Reshaping a nanobody against a YbaK domain protein

The surface covered by the binder spans helices, strands and loops, mixing charged side chains with aromatic ones. It belongs to a YbaK/aminoacyl-tRNA synthetase-associated domain-containing protein from an uncultured bacterium, and the binder is a 125-residue nanobody.

Target sequence: MSDNHLRIKSILEELSIRFEEIEHEINHTCEESKKFRDDQWLVWLWSKNIVFHCKWKFYLVVTHWDKQIKARNFKKVFWSKDIRFASQEEITPIIGSMIWSIPPFGFLDNEIMIFVDAEIFKHGFFIFNPSIPTRSIRIPSRELKRIYWSLENEVRYFMHEDEKFEILSDSDVAEQIPYN

Starting nanobody: QVQLQESGGGLVQAGGSLRLSCAASGHTSDIYAMGWFRQAPGKEREFVGAIEWETDYPSYADSVKDRFTISRDNAKNTVYLEMNNLKPEDTAVYYCAALSADSFTVSRGGAGIYWGQGTQVTVSS

Predicted starting complex, target first:
């Protein structure tokens, strides 16, 4: 059981967030993994968590599996062309997970800035690996806002629709991602 | 707690269409999702499609994507599966299923999932 897994469950318990955790196999292709999870009724919005590197800092992007997130979407935010995916060698000491099981929270590093896709909140549930590829956790998606509010990391929300990419202001977040 | 009743199964020719219905009764206020699974003879039960109750967001198995449509009637606690361009490999018993809120607190597989009795769909070639 990874340290991240323990921290994730501790955070969920401290915030009194109900969750379901299911154990499953990992020796599948991406498509086979979806079928296996679907057959366990672990459907809905599966997380895709990507770490970028820019100007000696790391950034986590939290979105869902069927979305394509491109580095160029963030070039405007960072005023830099030197944005790239982080390597496994870089992710291991910072997050403590394999690239395929990066969790959306629960890692110790509080310097990583987190960008969260607001589309996640249009769905009732969010499903993610808690740094253990044989485990999946399902939470009500609205609880992610409470979780991120409790973290020391800087968190921003974004919209990405019809090739338009926008970082949401605090007022847009309050309006578009209501607490209930 | 929750009772699920399927209807609409039957025999159909390949390329044809069927519409399945599933009505939920009992303590339906805790339902967050409803959907369909199927089981062919000699095979394990497999996911077909589901709809999330608050958002009407659907999800489909890859094998039925673009051929099947899941929808619901907000007033009747009823979910529908519209099956088009049916193939012999779609032959199976189709089960309605519901995911309740109490499944959030159970770490055991299957707890908090309610099942219907099933309805037979047979697609002849």
């Amino acid at each position: 059981m990874s340290d991240n897994h323990l921290r994730i469950k501790s955070i969920l318990e401290e915030l009194s967030i109900r969750f379901e955790e299911i154990e499953h196999e990992i020796n599948h292709t991406c498509e086979e993994s979806k079928k296996f999870r679907d057959d366990q009724w672990l459907v809905w919005l599966w997380s895709k968590n990507i770490v970028f590197h820019c100007k000696w800092k790391f950034y986590l992007v939290v979105t869902h599996w069927d979305k394509q997130i491109k580095a160029r979407n963030f070039k405007k935010v960072f005023w830099s062309k030197d944005i790239r995916f982080a390597s496994q060698e870089e992710i291991t000491p910072i997050i403590g997970s394999m690239i395929w099981s990066i969790p959306p929270f629960g890692f110790l590093d509080n310097e990583i800035m987190i960008f969260v896709d607001a589309e996640i909140f249009k769905h009732g549930f969010f499903i993610f690996n808690p740094s253990i590829p044989t485990r999946s956790i399902r939470i009500p998606s609205r609880e992610l806002k409470r979780i991120y509010w409790s973290l020391e990391n800087e968190v921003r929300y974004f919209m990405h629709e019809d090739e338009k990419f926008e970082i949401l202001s605090d007022s847009d977040v309050a309006e578009q991602i209501p607490y209930n | 707690q929750v009772q699920l009743q399927e209807s609409g199964g039957g025999l159909v020719q390949a390329g044809g269409s069927l519409r399945l219905s599933c009505a939920a009764s009992g303590h339906t206020s805790d339902i967050y999702a409803m959907g369909w699974f199927r089981q062919a003879p000699g095979k394990e039960r497999e996911f077909v499609g589901a709809i999330e109750w608050e958002t009407d967001y659907p999800s489909y198995a890859d094998s039925v994507k673009d051929r099947f449509t899941i929808s619901r009637d907000n007033a009747k606690n009823t979910v529908y599966l519209e099956m088009n361009n049916l193939k012999p490999e779609d032959t199976a018993v189709y089960y309605c299923a519901a995911l309740s809120a109490d499944s959030f607190t159970v770490s055991r597989g299957g707890a908090g999932i309610y099942w219907g009795q099933g309805t037979q769909v047979t697609v002849s070639s």

Every structure and every effect on binding here is a computational prediction, not a measurement. Residues are numbered sequentially along each chain, not by an antibody scheme. Each mutant is made from the reference, the best design up to that point, and compared with it.

Mutant 1. The binder's CDR2 takes phenylalanine in place of Ala50 and aspartate in place of Glu52. The starting design cannot be placed reliably on the target, so neither old residue has known partners. Following these substitutions, the complex shows impaired predicted binding. The mutant's position is also uncertain, leaving no contacts to explain the decline, and the starting design remains the reference.

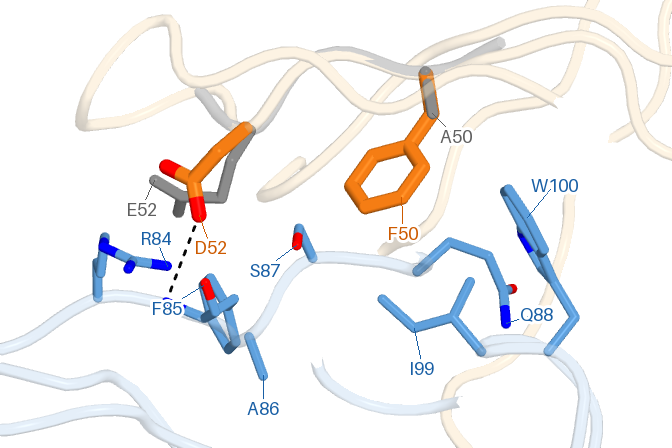
Phenylalanine in place of Ala50 and aspartate in place of Glu52, with target Arg84, Phe85 and Trp100; close-ups show old side chains gray, new ones orange and target residues blue. Here and below, any dashes link polar atoms that lie close in one sampled model; a bond that most other predictions lack is treated as absent in the text.

Mutant 2. Threonine goes in place of Ile51 in CDR2, again with no dependable contacts to start from. Computed against the reference, the outcome is positive for binding. The nanobody now has a defined placement, with Thr51 grazing target Trp44. So light a touch hardly explains the gain, and the smaller, more polar residue may instead influence how CDR2 sits. This becomes the reference.

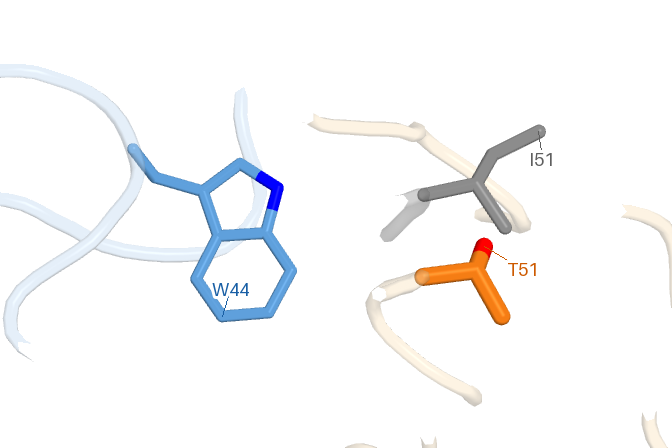
Threonine in place of Ile51, with target Trp44.

Mutant 3. In CDR3, Ala101 rests against target Arg18, while Ser103 has no consistent partner. Swap in phenylalanine at 101 and alanine at 103, and the nanobody ends up a stronger predicted binder. Phe101 reaches target Phe19 as well as Arg18, and Ala103 stays clear. An aromatic ring plausibly covers more of this loop than a methyl group can, though the substitutions are not tested separately. Both are kept.

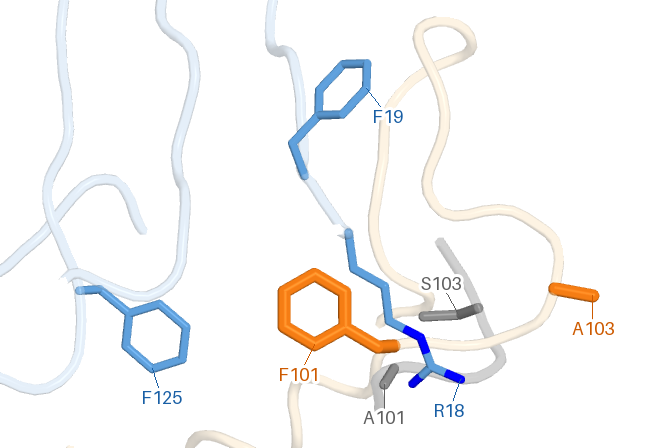
Phenylalanine in place of Ala101 and alanine in place of Ser103, with target Arg18, Phe19 and Phe125.

Mutant 4. CDR3 receives proline in place of Ala97, valine in place of Leu99 and aspartate in place of Gly109. Ala97 and Leu99 lie against target Trp41, and Gly109 makes no regular contact. The modelled outcome for binding is a steep decline, and the mutant cannot be positioned with confidence. Proline removes a backbone hydrogen-bond donor and losing glycine restricts the chain, so CDR3 may be distorted. None is retained.

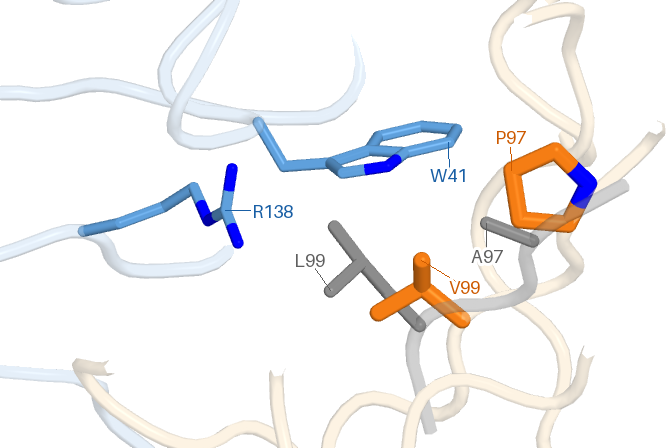
Valine in place of Leu99 and proline in place of Ala97, with target Trp41 and Arg138.

Mutant 5. The binder is changed by tyrosine in place of Leu99, which contacts target Trp41, and histidine in place of Ala111, which brushes target Glu20. What follows for predicted binding is impairment. Tyr99 meets Trp41 and hydrogen-bonds to target Glu20 and Arg138, Phe101 gains target Pro140, and His111 makes no lasting contact. However, binder Tyr32 loses its hydrogen bond to Glu20, suggesting that the new tyrosine competes with it. The reference stands.

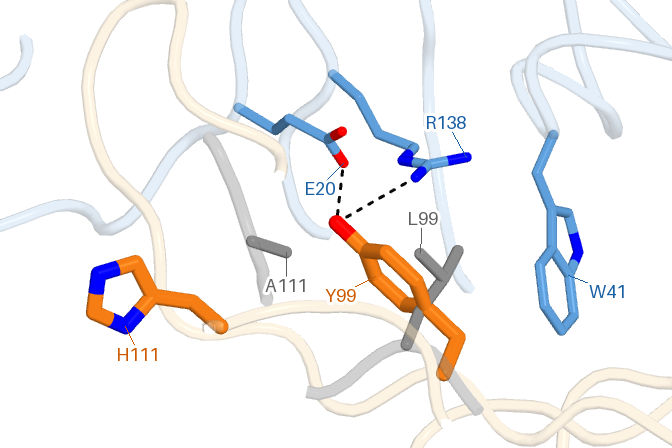
Tyrosine in place of Leu99 and histidine in place of Ala111, with target Glu20, Trp41 and Arg138.

Mutant 6. Alanine goes in place of Leu99, the CDR3 residue beside target Trp41. This mutant is predicted to bind the target better. Ala99 still touches Trp41, while binder Tyr32 gains hydrogen bonds to Trp41 and Arg138 and lies against the arginine. That seems to outweigh losing the Ala97 contact with Trp41 and a salt bridge from binder Asp62 to target Lys34. A small residue probably leaves Tyr32 room to settle, and Ala99 is carried forward.

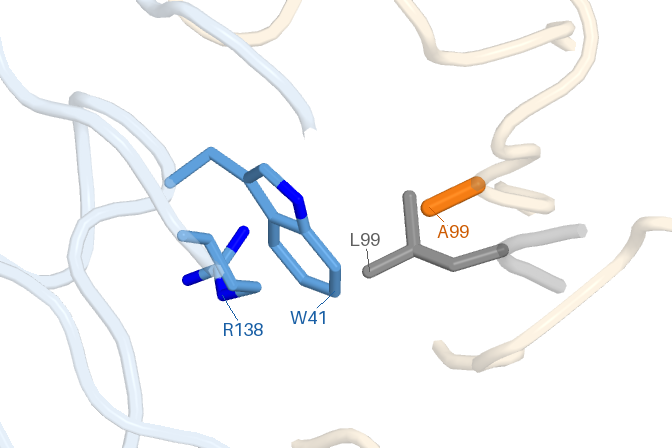
Alanine in place of Leu99, with target Trp41 and Arg138.

Mutant 7. CDR3 takes histidine in place of Arg108 and isoleucines in place of Gly109 and Gly110. None of the old residues holds the target consistently in this reference. Following these substitutions, the complex shows severely impaired predicted binding and no reliable arrangement. Lost contacts cannot explain this, but consecutive bulky, branched residues may forbid a bend that glycines allow. The mutant is discarded.

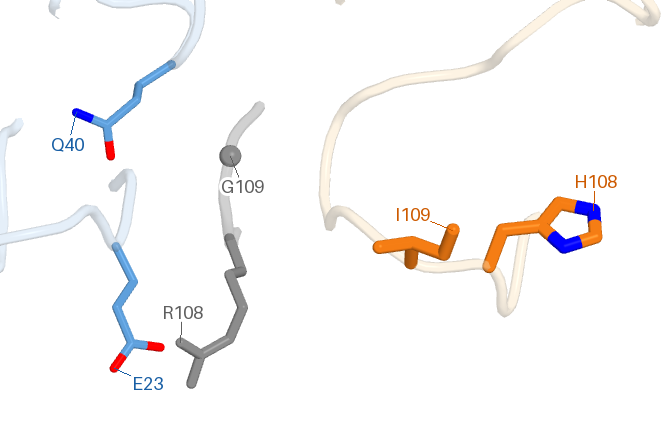
Histidine in place of Arg108 and isoleucine in place of Gly109, with target Glu23 and Gln40.

Mutant 8. Threonine goes in place of Ile113, a CDR3 residue that leans on target Trp41. Computed against the reference, the outcome is negative for binding. Thr113 only skims Trp41, and binder Tyr32 loses its hydrogen bond to the same residue. The shorter, polar side chain probably covers the indole ring less well, loosening the arrangement around it. Isoleucine stays.

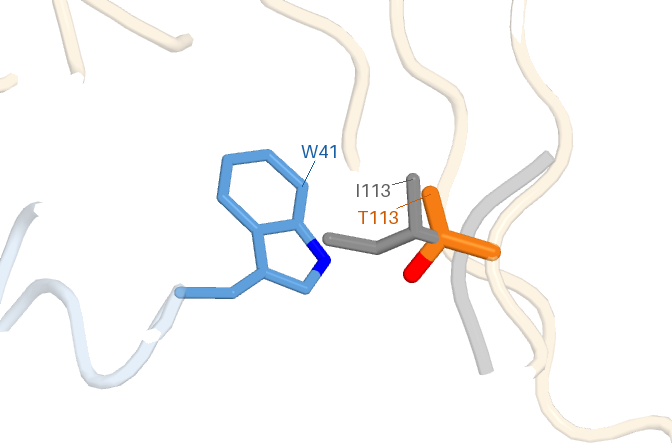
Threonine in place of Ile113, with target Trp41.

Mutant 9. Asp30 in CDR1 forms a salt bridge with target Arg18, Tyr57 in CDR2 holds target Trp44 through packing and a backbone hydrogen bond, and Gly110 in CDR3 has no stable partner. Swap in alanine at 30, methionine at 57 and alanine at 110, and the nanobody ends up a stronger predicted binder. Ala30 gives up the salt bridge. Met57 keeps the backbone bond but lies against target His123, and Ala110 lightly meets target Asp39, Gln40 and Trp41. The exposed salt bridge may have been worth little, though no substitution can take individual credit. All are kept.

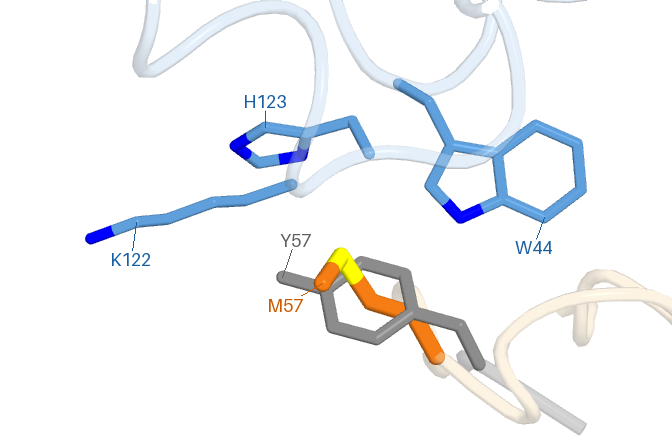
Methionine in place of Tyr57, with target Trp44, Lys122 and His123.

Mutant 10. CDR3 receives tyrosine in place of Phe104, which sits against target Glu13 and Phe19, and histidine in place of Thr105, which grazes target Glu21. The modelled outcome for binding is an improvement. The new residues do little directly, with Tyr104 just reaching Glu13 and His105 just reaching Glu21. Their neighbors do more, as Ala103 now contacts target Phe19 and Val106 contacts target Glu23. The loop appears to reseat itself along the target, and this becomes the reference.

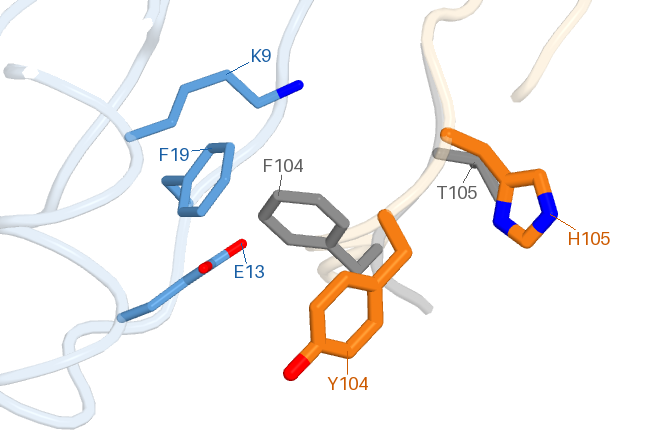
Tyrosine in place of Phe104 and histidine in place of Thr105, with target Lys9, Glu13 and Phe19.

Mutant 11. The binder is changed by phenylalanine in place of Tyr32, asparagine in place of Glu54 and tryptophan in place of Gly109. Tyr32 hydrogen-bonds to target Glu20, Trp41 and Arg138, Glu54 forms a salt bridge with target Arg142, and Gly109 now shares a backbone hydrogen bond with target Glu23. What follows for predicted binding is severe impairment, with no trustworthy placement. Removing the hydroxyl, removing the charge or crowding the backbone could each be responsible. The reference is unchanged.

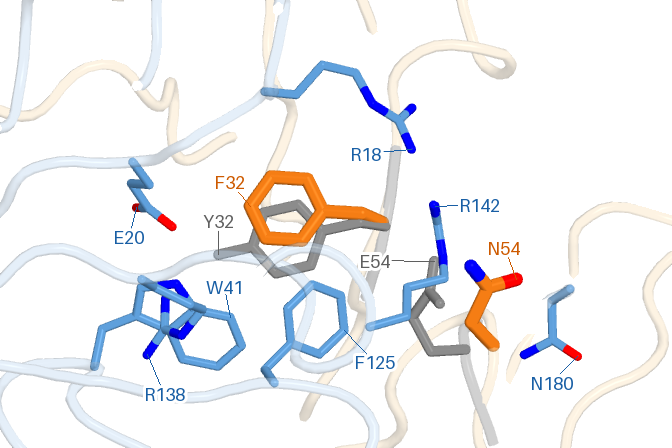
Phenylalanine in place of Tyr32 and asparagine in place of Glu54, with target Glu20, Trp41, Arg138 and Arg142.

Mutant 12. Tyrosine goes in place of Phe101, whose ring now nestles among target Arg18, Phe19, Phe125 and Pro140. This mutant is predicted to bind much worse. Tyr101 keeps only Arg18 and Phe19, and binder Tyr32 loses its hydrogen bond to Trp41 and its packing against Arg138. Target Gly124 passes from binder Glu54 to Glu52, and Met57 regains contacts with Trp44 and His123, without compensating. The hydroxyl probably fits poorly in a snug, largely nonpolar site, so phenylalanine stays.

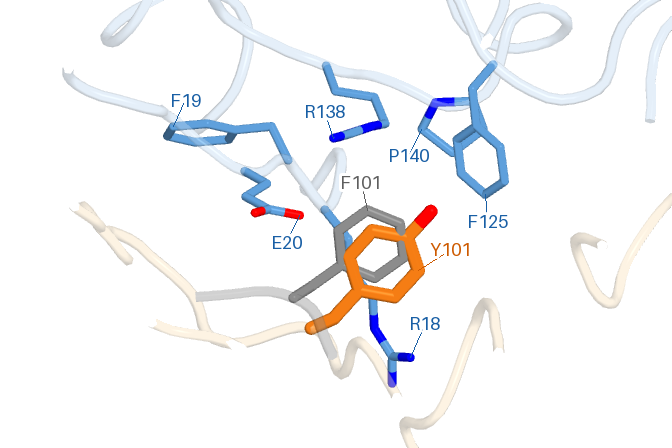
Tyrosine in place of Phe101, with target Arg18, Phe19, Phe125 and Pro140.

Mutant 13. Asparagine goes in place of Ala50, whose methyl group touches target Trp41 and Trp44. Following this substitution, the complex shows sharply impaired predicted binding, and its arrangement becomes uncertain. The tryptophans likely leave little room for a larger side chain, particularly an amide that needs hydrogen-bond partners. Alanine is retained.

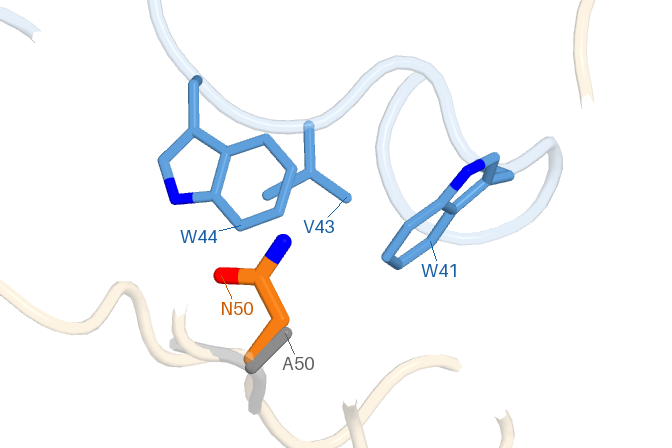
Asparagine in place of Ala50, with target Trp41, Val43 and Trp44.

Mutant 14. The binder takes threonine in place of Glu54 and phenylalanine in place of Tyr104. Glu54 lies along target Gly124, Phe125 and Pro140 and pairs with Arg142, whereas Tyr104 only brushes target Glu13. Computed against the reference, the outcome is strongly negative for binding, with no dependable placement. Since earlier references accommodate Phe104, suspicion falls on threonine, which lacks glutamate's reach and charge. Neither is adopted.

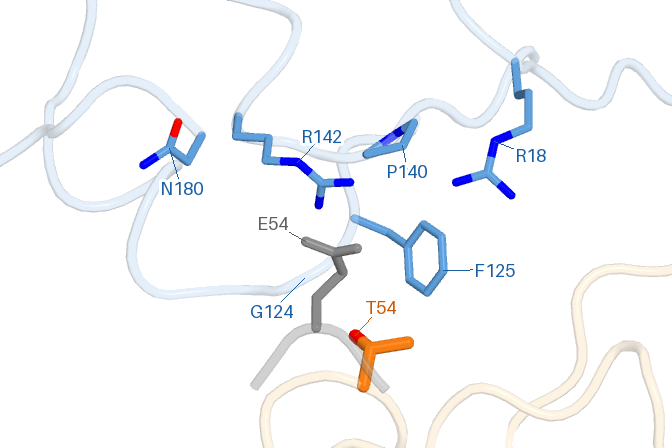
Threonine in place of Glu54, with target Gly124, Phe125, Pro140 and Arg142.

Mutant 15. Binder Tyr32, Glu54 and Phe101 all contact target Phe125, and also engage Arg138, Arg142 and Phe19, respectively. Swap in arginine at 32, glycine at 54 and leucine at 101, and the nanobody ends up a far weaker predicted binder. Its position is unresolved. Arg32 may repel Arg138, glycine cannot form a salt bridge, and leucine lacks a flat ring, but these effects cannot be separated. The reference holds.

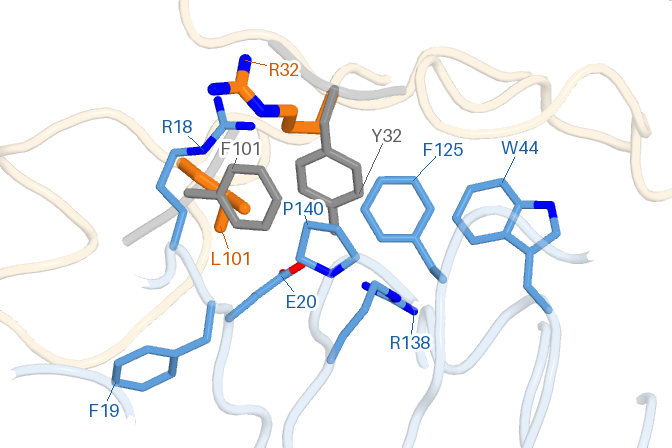
Arginine in place of Tyr32 and leucine in place of Phe101, with target Glu20, Phe125 and Arg138.

Mutant 16. The binder receives leucine in place of Ala50, serine in place of Thr51 and valine in place of Ile113. Ala50 contacts target Trp41 and Trp44, Thr51 grazes Trp44, and Ile113 rests on Trp41. The modelled outcome for binding is a large decline. The nanobody docks differently, with Leu50 against target Val43, Ser51 out of contact and Val113 still on Trp41. Crowding at 50 would fit the declines seen with phenylalanine and asparagine, although leucine is not tested alone. The mutant is dropped.

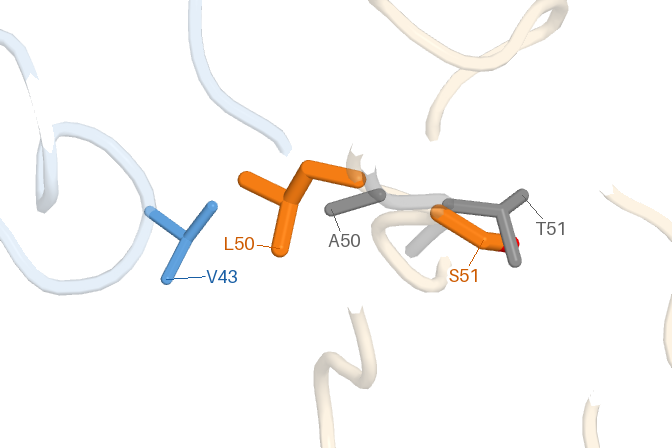
Leucine in place of Ala50 and serine in place of Thr51, with target Val43.

The best design overall is mutant 10, with a confidently modelled interface and far better predicted binding than the start. It carries Ala30, Thr51, Met57, Ala99, Phe101, Ala103, Tyr104, His105 and Ala110.

Final nanobody: QVQLQESGGGLVQAGGSLRLSCAASGHTSAIYAMGWFRQAPGKEREFVGATEWETDMPSYADSVKDRFTISRDNAKNTVYLEMNNLKPEDTAVYYCAAASFDAYHVSRGAAGIYWGQGTQVTVSS

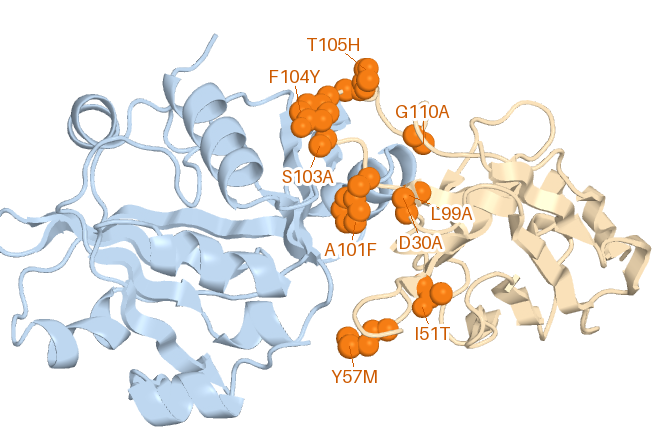
The whole final complex, with the target pale blue, the binder pale orange and side chains that differ from the start as orange spheres.

Around target Trp41 and Trp44, the predictions favor a close nonpolar fit, with alanines at binder positions 33, 50 and 99 and isoleucine at 113. They favor Tyr32 for hydrogen bonds to target Glu20, Trp41 and Arg138, phenylalanine at 101 against Phe19, Phe125 and Pro140, and a long acidic side chain at 54 facing Arg142. The case for Tyr32 and Glu54 rests on their contacts and on combined substitutions.

At the edges of the modelled interface, the backbone of binder Ser107 and Gly109 pairs with the target strand at Glu21 and Glu23, and Arg108 forms a salt bridge with Glu23. Framework residues Phe37, Glu46, Phe47 and Tyr60 engage the target helix from Lys34 to Asp39.

The predictions disfavor bulk at binder positions 50 and 99, a hydroxyl on the ring at 101 and a short polar residue at 113. Less certainly, they argue against shortening and neutralizing Glu54 or replacing Gly109.